Student: What is the target, and where does the binder sit on it?

Tutor: The target is a tail assembly chaperone, possibly just one domain of it. The site is a mostly helical surface with adjoining loops, and the binder is an antibody Fv, made of heavy and light variable domains.

Student: Here is the target sequence: MKLTVKRPETTVEFCLDGELFSRYEELTADLAEARKMALADGRLNGEPNTIARQIVGLAQEMRAETVTFTLRGMPRQEWAKLIAENPPREDHPVDRTFGANAEALMAEAIPACIVGVKKDGEPVEFTPATDWAELAAEMTDSQYDEFVLKTMSVNRGRQEVPFSQAAYKLTADSEQM

And here is the starting design: VH: QVQLQESGPGLVKPSETLSLTCTVSGFSISDYSLHWVRQAPGKGLEWLGVITYNGNTHYNTPFTSRLTISVDTSKNQFSLKLSSVTAADTAVYYCARLYFVLIRHWGQGTLVTVSS VL: EIVLTQSPDFQSVTPKEKVTITCRASQSVFAYLHWYQQKPDQSPKLLIKHTSMKESGIPSRFSGSGSGTDFTLTINSLEAEDAATYYCQQNLSKLWTFGQGTKLEIK

Here is the predicted structure of the unmutated complex.
């Protein structure tokens, strides 16, 4: 009997249409503000619902322009080697928390973890070693950070916030208060 | 422990095909992207192309019609063929392994002279 | 094709001097710019990755900086062993390119 390890996987959804994504971010920020206003003044309750409906409609448009990346954790020794090859910058709090140069680590780790891309359930040709840099260079910080978080999740699982609790939407909403 | 070694004829006649083999040890070639880079005497580095771990190839524009990069996983080798060579193709040829997103391991290089 | 133009092509330097080599890209490569050292009769060796990050084992006298289209490799106090040719290289594009090289010699 040969024991075979299935390393953990996760997904990142990425919208190829920057204009749709920008509108989505704007409406999401508007909703958060409108909810704050509605808590302060009950007469404003209708506006959050209107914005929420706009977001739902936009999300359907975005799905037609969205691909799904599948990320898989590295073997333990490969992750450790990548950490060792990217030592933290001096007096850099983020790097100290990561135990490595976070920028350099992620520039190598993210493409190494991408194992597939799908659009509408169908595979898309994507070779991370040669295709990732151009795509990443066109991302907003929030888009790129999603890959950072998911890459950390599949390789470490517990570093900065317990991911099982922080991944829950209610936890994020609670922090708004 | 990771090693790459180029081999092949040191002399190739004009109009013939330059054929080189890179034999590797310390890793499986099916797990890494593999590059060829050349350097004409006294000149700089010129990227020729890559075969990715998925088997896809990408060639530098001047070589798209003449260059073939291939792998033989059973022999742990990969190969370069450059057709219709001229004296301009005289160079030291390096095979190299991509590790993550950077070339970190190079062969020793082998000089190929194109001369009648 | 992304063209990388280095300056100078050649420099004769005195030991312990500060040396600066520049690389200019024909379009933004963001931070996807790397530096290699090639000593005479040797294979190239990665020095600096992602603009400014030293590879493991590289002496502290080497540093890199820049962004977008303009990049610099600095050797703060040149040692005799640093006599080599230095290349910048970009991997933003699938079609990788190298700069033409900068040769450093000791006076």
């Amino acid at each position: 009997m040969k024991l075979t390890v299935k390393r953990p996987e996760t997904t990142v959804e990425f919208c190829l249409d920057g204009e749709l994504f920008s509108r989505y971010e704007e409406l999401t920020a508007d909703l958060a503000e409108a909810r704050k206003m509605a808590l302060a003044d009950g007469r404003l309750n209708g506006e959050p619902n209107t914005i929420a409906r706009q977001i739902v409609g936009l999300a359907q448009e975005m799905r037609a322009e969205t691909v799904t990346f599948t990320l898989r954790g590295m073997p333990r020794q490969e992750w450790a080697k990548l950490i060792a090859e990217n030592p933290p910058r001096e007096d850099h709090p983020v790097d100290r928390t990561f135990g490595a140069n976070a920028e350099a680590l992620m520039a190598e780790a993210i493409p190494a973890c991408i194992v597939g891309v799908k659009k509408d359930g169908e595979p898309v040709e994507f070779t991370p070693a040669t295709d990732w840099a151009e795509l990443a260079a066109e991302m907003t910080d929030s888009q790129y950070d999603e890959f950072v978080l998911k890459t950390m999740s599949v390789n470490r699982g517990r570093q900065e916030v317990p991911f099982s609790q922080a991944a829950y939407k209610l936890t994020a909403d609670s922090e708004q208060m | 422990q990771v090693q790459l070694q180029e081999s092949g004829p040191g002399l190739v006649k004009p109009s013939e095909t330059l054929s080189l083999t890179c034999t590797v040890s310390g890793f499986s070639i099916s797990d890494y992207s593999l590059h060829w880079v050349r350097q004409a005497p006294g000149k700089g580095l010129e990227w020729l192309g890559v075969i990715t771990y998925n088997g896809n190839t990408h060639y530098n524009t001047p070589f798209t019609s003449r260059l073939t990069i291939s792998v033989d996983t059973s022999k742990n080798q990969f190969s370069l063929k450059l057709s219709s060579v001229t004296a301009a193709d005289t160079a030291v040829y390096y095979c190299a392994r991509l590790y993550f997103v950077l070339i970190r391991h190079w062969g020793q290089g082998t000089l190929v002279t194109v001369s009648s | 094709e992304i063209v990388l133009t280095q300056s100078p092509d050649f420099q004769s330097v005195t030991p312990k001097e500060k040396v600066t080599i520049t690389c200019r890209a024909s379009q933004s490569v963001f931070a996807y710019l790397h530096w290699y050292q090639q000593k005479p009769d040797q294979s190239p060796k990665l020095l600096i990755k992602h603009t400014s990050m030293k590879e493991s084992g590289i002496p502290s006298r080497f540093s890199g900086s820049g962004s977008g289209t303009d990049f610099t490799l600095t050797i703060n106090s040149l040692e005799a062993e640093d006599a080599a040719t230095y290349y910048c290289q970009q991997n933003l594009s699938k079609l990788w390119t190298f700069g033409q090289g900068t040769k450093l010699e000791i006076k």

How should I read the results?

Tutor: Every structure is a model and every binding outcome a prediction, with nothing measured. Residues are numbered sequentially along each chain, not by an antibody scheme, and each step is compared with the best design so far.

Student: The first step is V to K at position 101 of the heavy chain. What happens?

Tutor: Heavy V101, in CDR-H3, rests against target E108 and P111. The variant comes out far behind in the prediction, with no reliable placement on the target. Lysine might seem a good partner for a glutamate, but this spot probably needs a compact, nonpolar side chain against the proline.

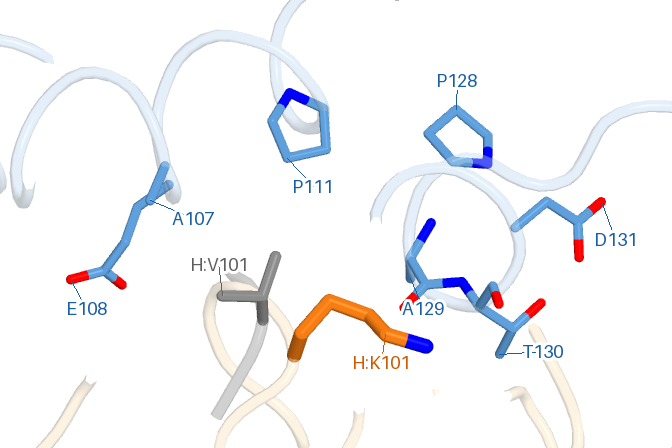
Heavy V to K at position 101, overlaid on the earlier pose near target E108 and P111, with the old side chain gray, the new one orange and target residues blue. Here and below, any dashes link polar atoms that lie close in one sampled model; the text counts only contacts that most of the models share.

Student: What about K to T at position 49 of the light chain?

Tutor: This framework lysine forms hydrogen bonds with target N86 and the backbone of E85, and a salt bridge with E108. Threonine underperforms badly in silico. The complex is too uncertain to read, but a short, neutral side chain cannot make that salt bridge, which the starting design may depend on.

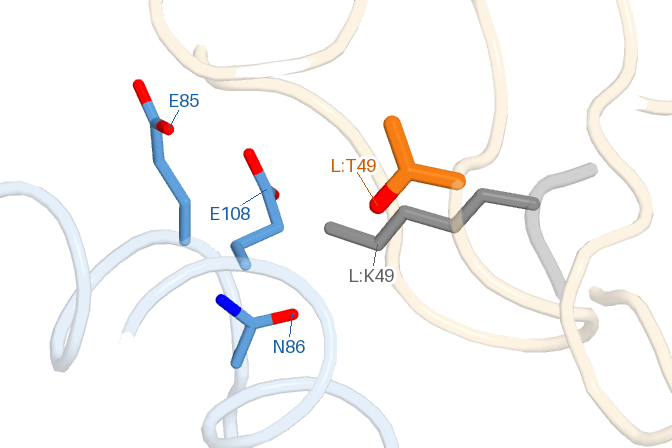
Light K to T at position 49, with target E85, N86 and E108.

Student: And L to H at light position 92?

Tutor: Light L92, in CDR-L3, lies against target A133 and E134. The prediction puts histidine far behind and offers no dependable binding geometry. A rigid, polar ring may fit this stretch of helix less well than leucine does.

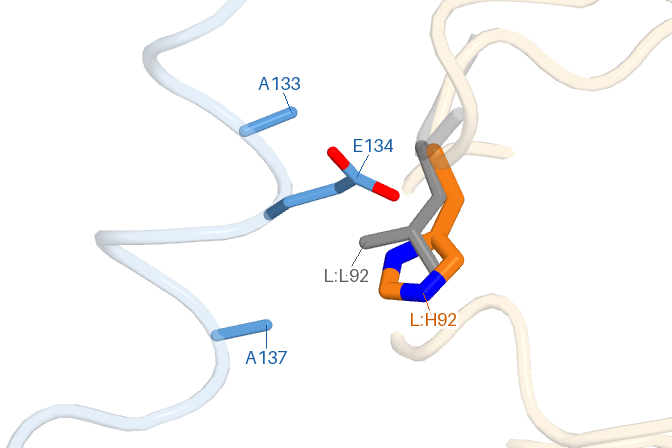
Light L to H at position 92, overlaid on the earlier pose near target A133, E134 and A137.

Student: How does K to A at light position 49 fare?

Tutor: It replaces the same lysine that reaches target E85, N86 and E108, and it comes out behind the starting design in the prediction. No trustworthy pose emerges. Lost polar contacts are again a plausible cause, though they don't explain why alanine costs less than threonine.

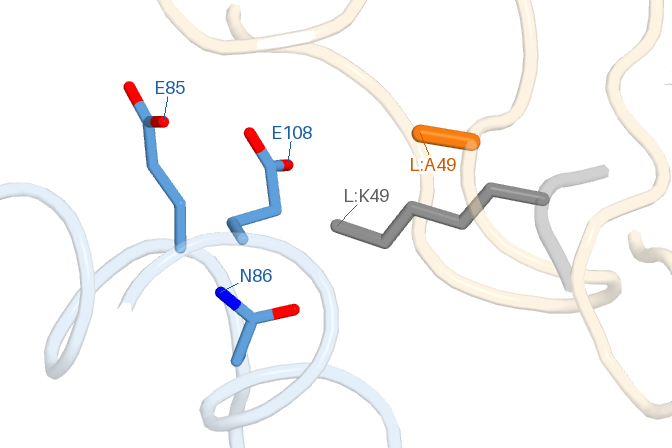
Light K to A at position 49, with target E85, N86 and E108.

Student: What does F to L at heavy position 100 do?

Tutor: Heavy F100, in CDR-H3, nestles among target M74, L82, E108 and A112. Leucine underperforms in silico, and its contacts remain unresolved. It presumably fills less of the space while adding no new kind of interaction.

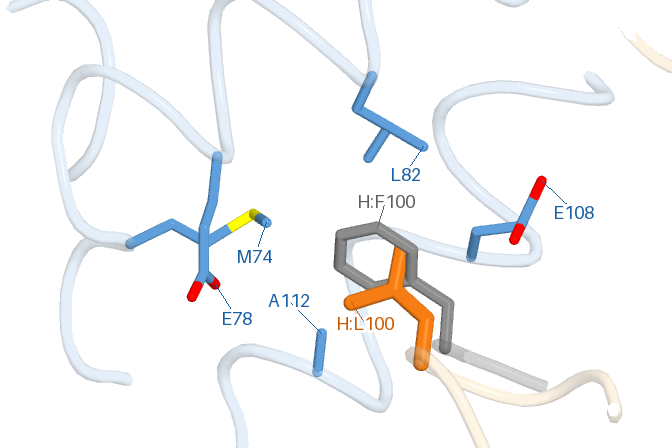
Heavy F to L at position 100, with target M74, L82, E108 and A112.

Student: And L to G at heavy position 102, in the same loop?

Tutor: Heavy L102 only grazes target E108. With glycine, the design falls far behind in the prediction and has no convincing placement. So slight a contact doesn't explain the loss. The leucine may support the shape of CDR-H3, which a flexible glycine would loosen.

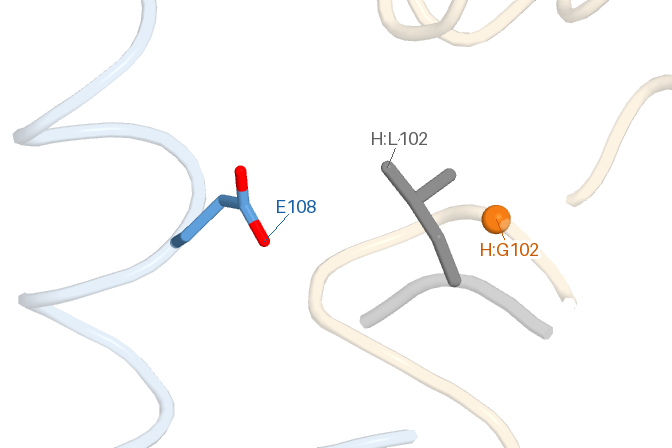
Heavy L to G at position 102, overlaid on the earlier pose near target E108.

Student: What comes of K to D at light position 49?

Tutor: The lysine, still bonded to target E85, N86 and E108, now gives way to the opposite charge. This substitution underperforms by a wide margin in silico. The model settles on no clear arrangement, but aspartate would be expected to repel the nearby glutamates. The starting design remains the best design so far.

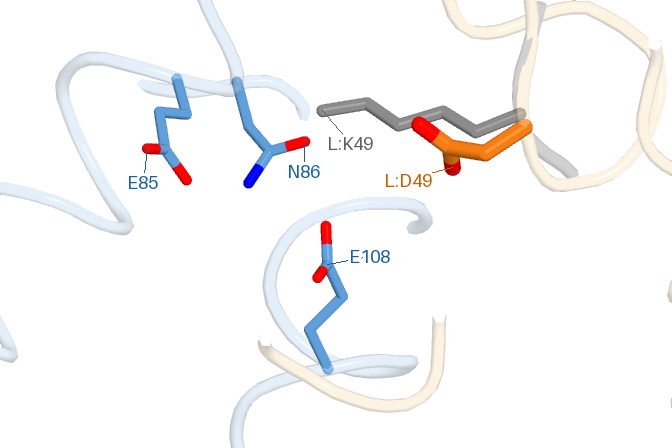
Light K to D at position 49, overlaid on the earlier pose near target E85, N86 and E108.

Student: How about F to R at heavy position 100?

Tutor: That is the phenylalanine touching target M74, L82, E108 and A112. Arginine comes out ahead in the prediction and is carried forward. It gives up M74 and A112, keeps contact with L82 and E108, and adds a salt bridge to E85. Its long stem probably preserves some packing while its charged tip pairs with the acidic surface, a compensation leucine cannot offer.

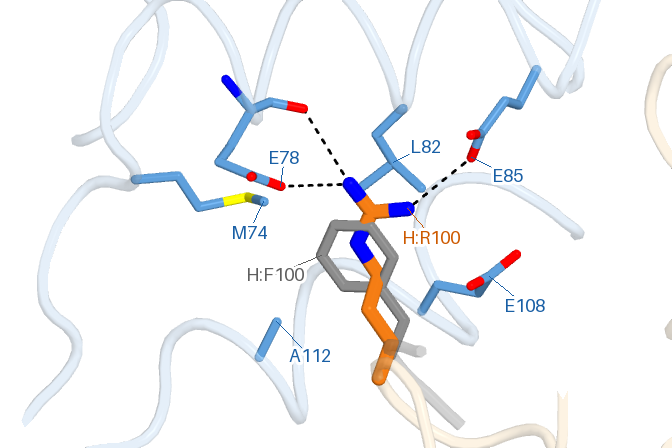
Heavy F to R at position 100, with target M74, E78, L82, E85, E108 and A112.

Student: What happens with A to I at light position 31?

Tutor: Light A31, in CDR-L1, has no lasting contact with the target. Isoleucine strongly outperforms it in silico, so the best design so far now carries heavy R100 and light I31. The new side chain lies against target E103 and A104. It likely spans a gap that alanine is too short to fill, adding packing at an unused position.

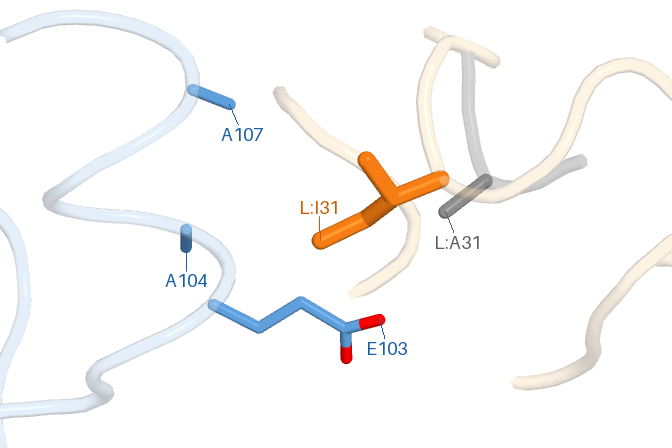
Light A to I at position 31, with target E103, A104 and A107.

Student: And K to S at light position 49?

Tutor: In the current design, the lysine has a hydrogen bond to target N86 and a salt bridge to E108. Serine comes out about level in the prediction, and lysine stays. Light S49 makes no persistent target contact, while elsewhere light K94 gains packing against target D131.

Student: How does that square with the other substitutions there?

Tutor: Those are made in the starting design. With heavy R100 and light I31 present, the interface may rely less on the lysine. Serine itself could also be better tolerated. Since both the residue and the background differ, these explanations cannot be separated.

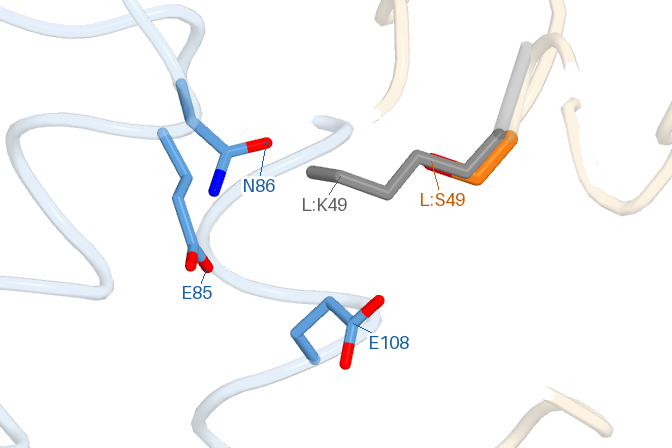
Light K to S at position 49, with target E85, N86 and E108.

Student: What about H to D at light position 50?

Tutor: Light H50, in CDR-L2, sits against target A104, A107 and E108. Aspartate lands far behind in the prediction, without a credible pose. It probably sacrifices the ring's packing and puts a negative charge beside target E108.

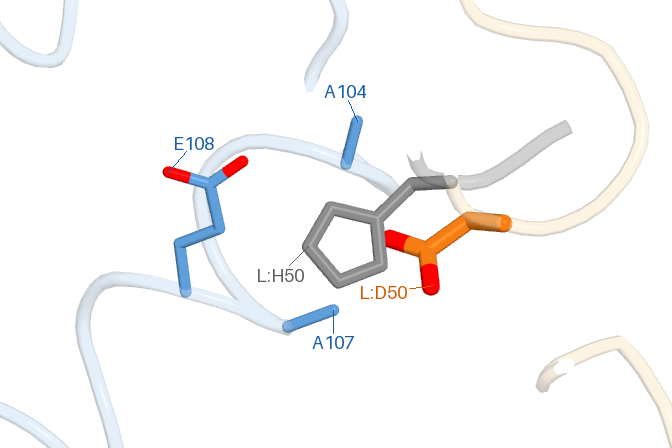
Light H to D at position 50, with target A104, A107 and E108.

Student: How does M to Y at light position 53 do?

Tutor: Light M53, also in CDR-L2, contacts target N86, N101 and A104. Tyrosine performs about the same in silico and is not kept. It presses against target N101, E103 and A104 and forms a hydrogen bond with E103. Elsewhere, heavy L98, light S56 and light L92 gain packing with target A129, E85 and E134, respectively. However, light I31 loses target E103, and light H50 loses target A104 and E108. The gains and losses may simply cancel.

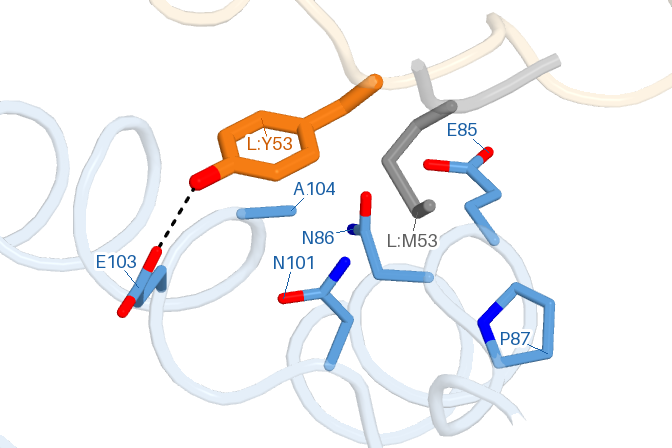
Light M to Y at position 53, with target N86, N101, E103 and A104.

Student: And M to V at light position 53?

Tutor: Again the starting point is methionine against target N86, N101 and A104. Valine comes out ahead in the prediction and joins the best design so far. It only brushes target E85, N86, P87, N101 and A104, so direct contacts don't explain the gain. Perhaps a compact side chain lets its neighbors sit well, whereas tyrosine adds contacts at their expense.

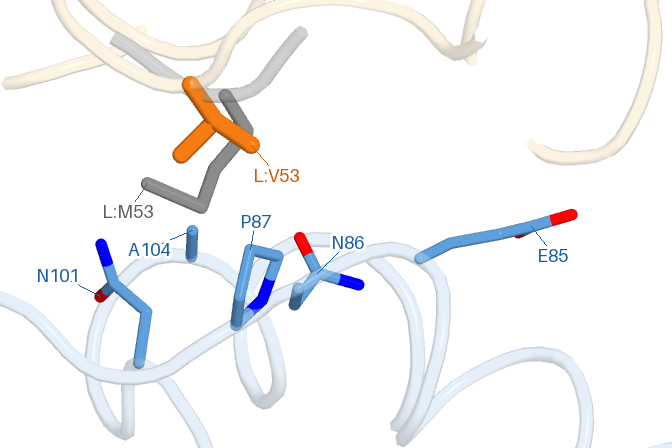
Light M to V at position 53, with target E85, N86, P87, N101 and A104.

Student: What does Y to Q at heavy position 53 do?

Tutor: Heavy Y53, in CDR-H2, skims target T127 and P128. The prediction is essentially a tie, so tyrosine stays. Glutamine holds no consistent contact, and light I31 loses its packing against target A104. This peripheral position seems to contribute little with either residue.

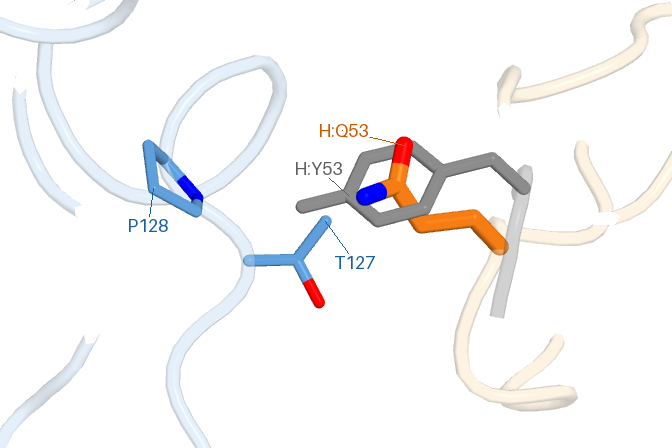
Heavy Y to Q at position 53, with target T127 and P128.

Student: Which design is best overall?

Tutor: The one combining F to R at heavy position 100, A to I at light position 31 and M to V at light position 53. It comes out far ahead of the start in the prediction, with a confidently modeled interface.

Its sequence is: VH: QVQLQESGPGLVKPSETLSLTCTVSGFSISDYSLHWVRQAPGKGLEWLGVITYNGNTHYNTPFTSRLTISVDTSKNQFSLKLSSVTAADTAVYYCARLYRVLIRHWGQGTLVTVSS VL: EIVLTQSPDFQSVTPKEKVTITCRASQSVFIYLHWYQQKPDQSPKLLIKHTSVKESGIPSRFSGSGSGTDFTLTINSLEAEDAATYYCQQNLSKLWTFGQGTKLEIK

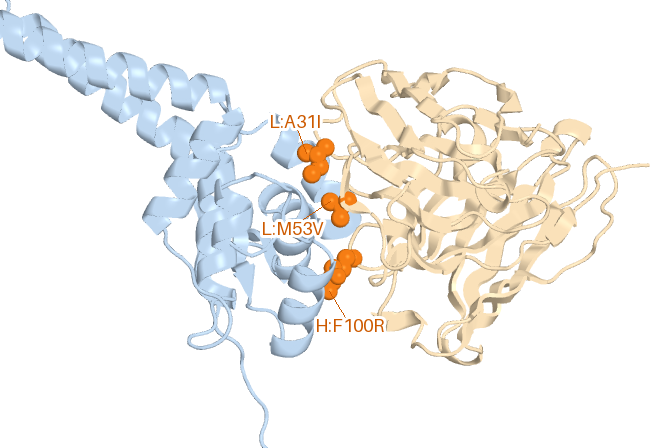
The whole final complex, with the target pale blue, the binder pale orange and the side chains that differ from the start as orange spheres.

Student: So what does this target want from a binder?

Tutor: The predictions favor well-placed positive charge facing its glutamates. In the final model, heavy R100 forms salt bridges with target E78, E85 and E108 while lying against L82. Heavy R104 and light K49 also pair with target E108, although serine can replace that lysine once heavy R100 and light I31 are present.

They also favor close packing around those charges: a sizable nonpolar residue at light 31 against target E103 and A104, valine at heavy 101 against target P111, histidine at light 50 over target A107, and leucine at light 92 against target A133. Compact valine is preferred at light 53. Heavy T52 and N56 and light F30, Y32 and K94 complete the modeled interface, but like heavy R104 they are never varied, so their preferences remain open.

The predictions argue against aspartate at light 49 or 50, histidine at light 92, leucine at heavy 100 and glycine at heavy 102. They also disfavor lysine at heavy 101: even on this acidic surface, positive charge appears to help only where the side chain also fits.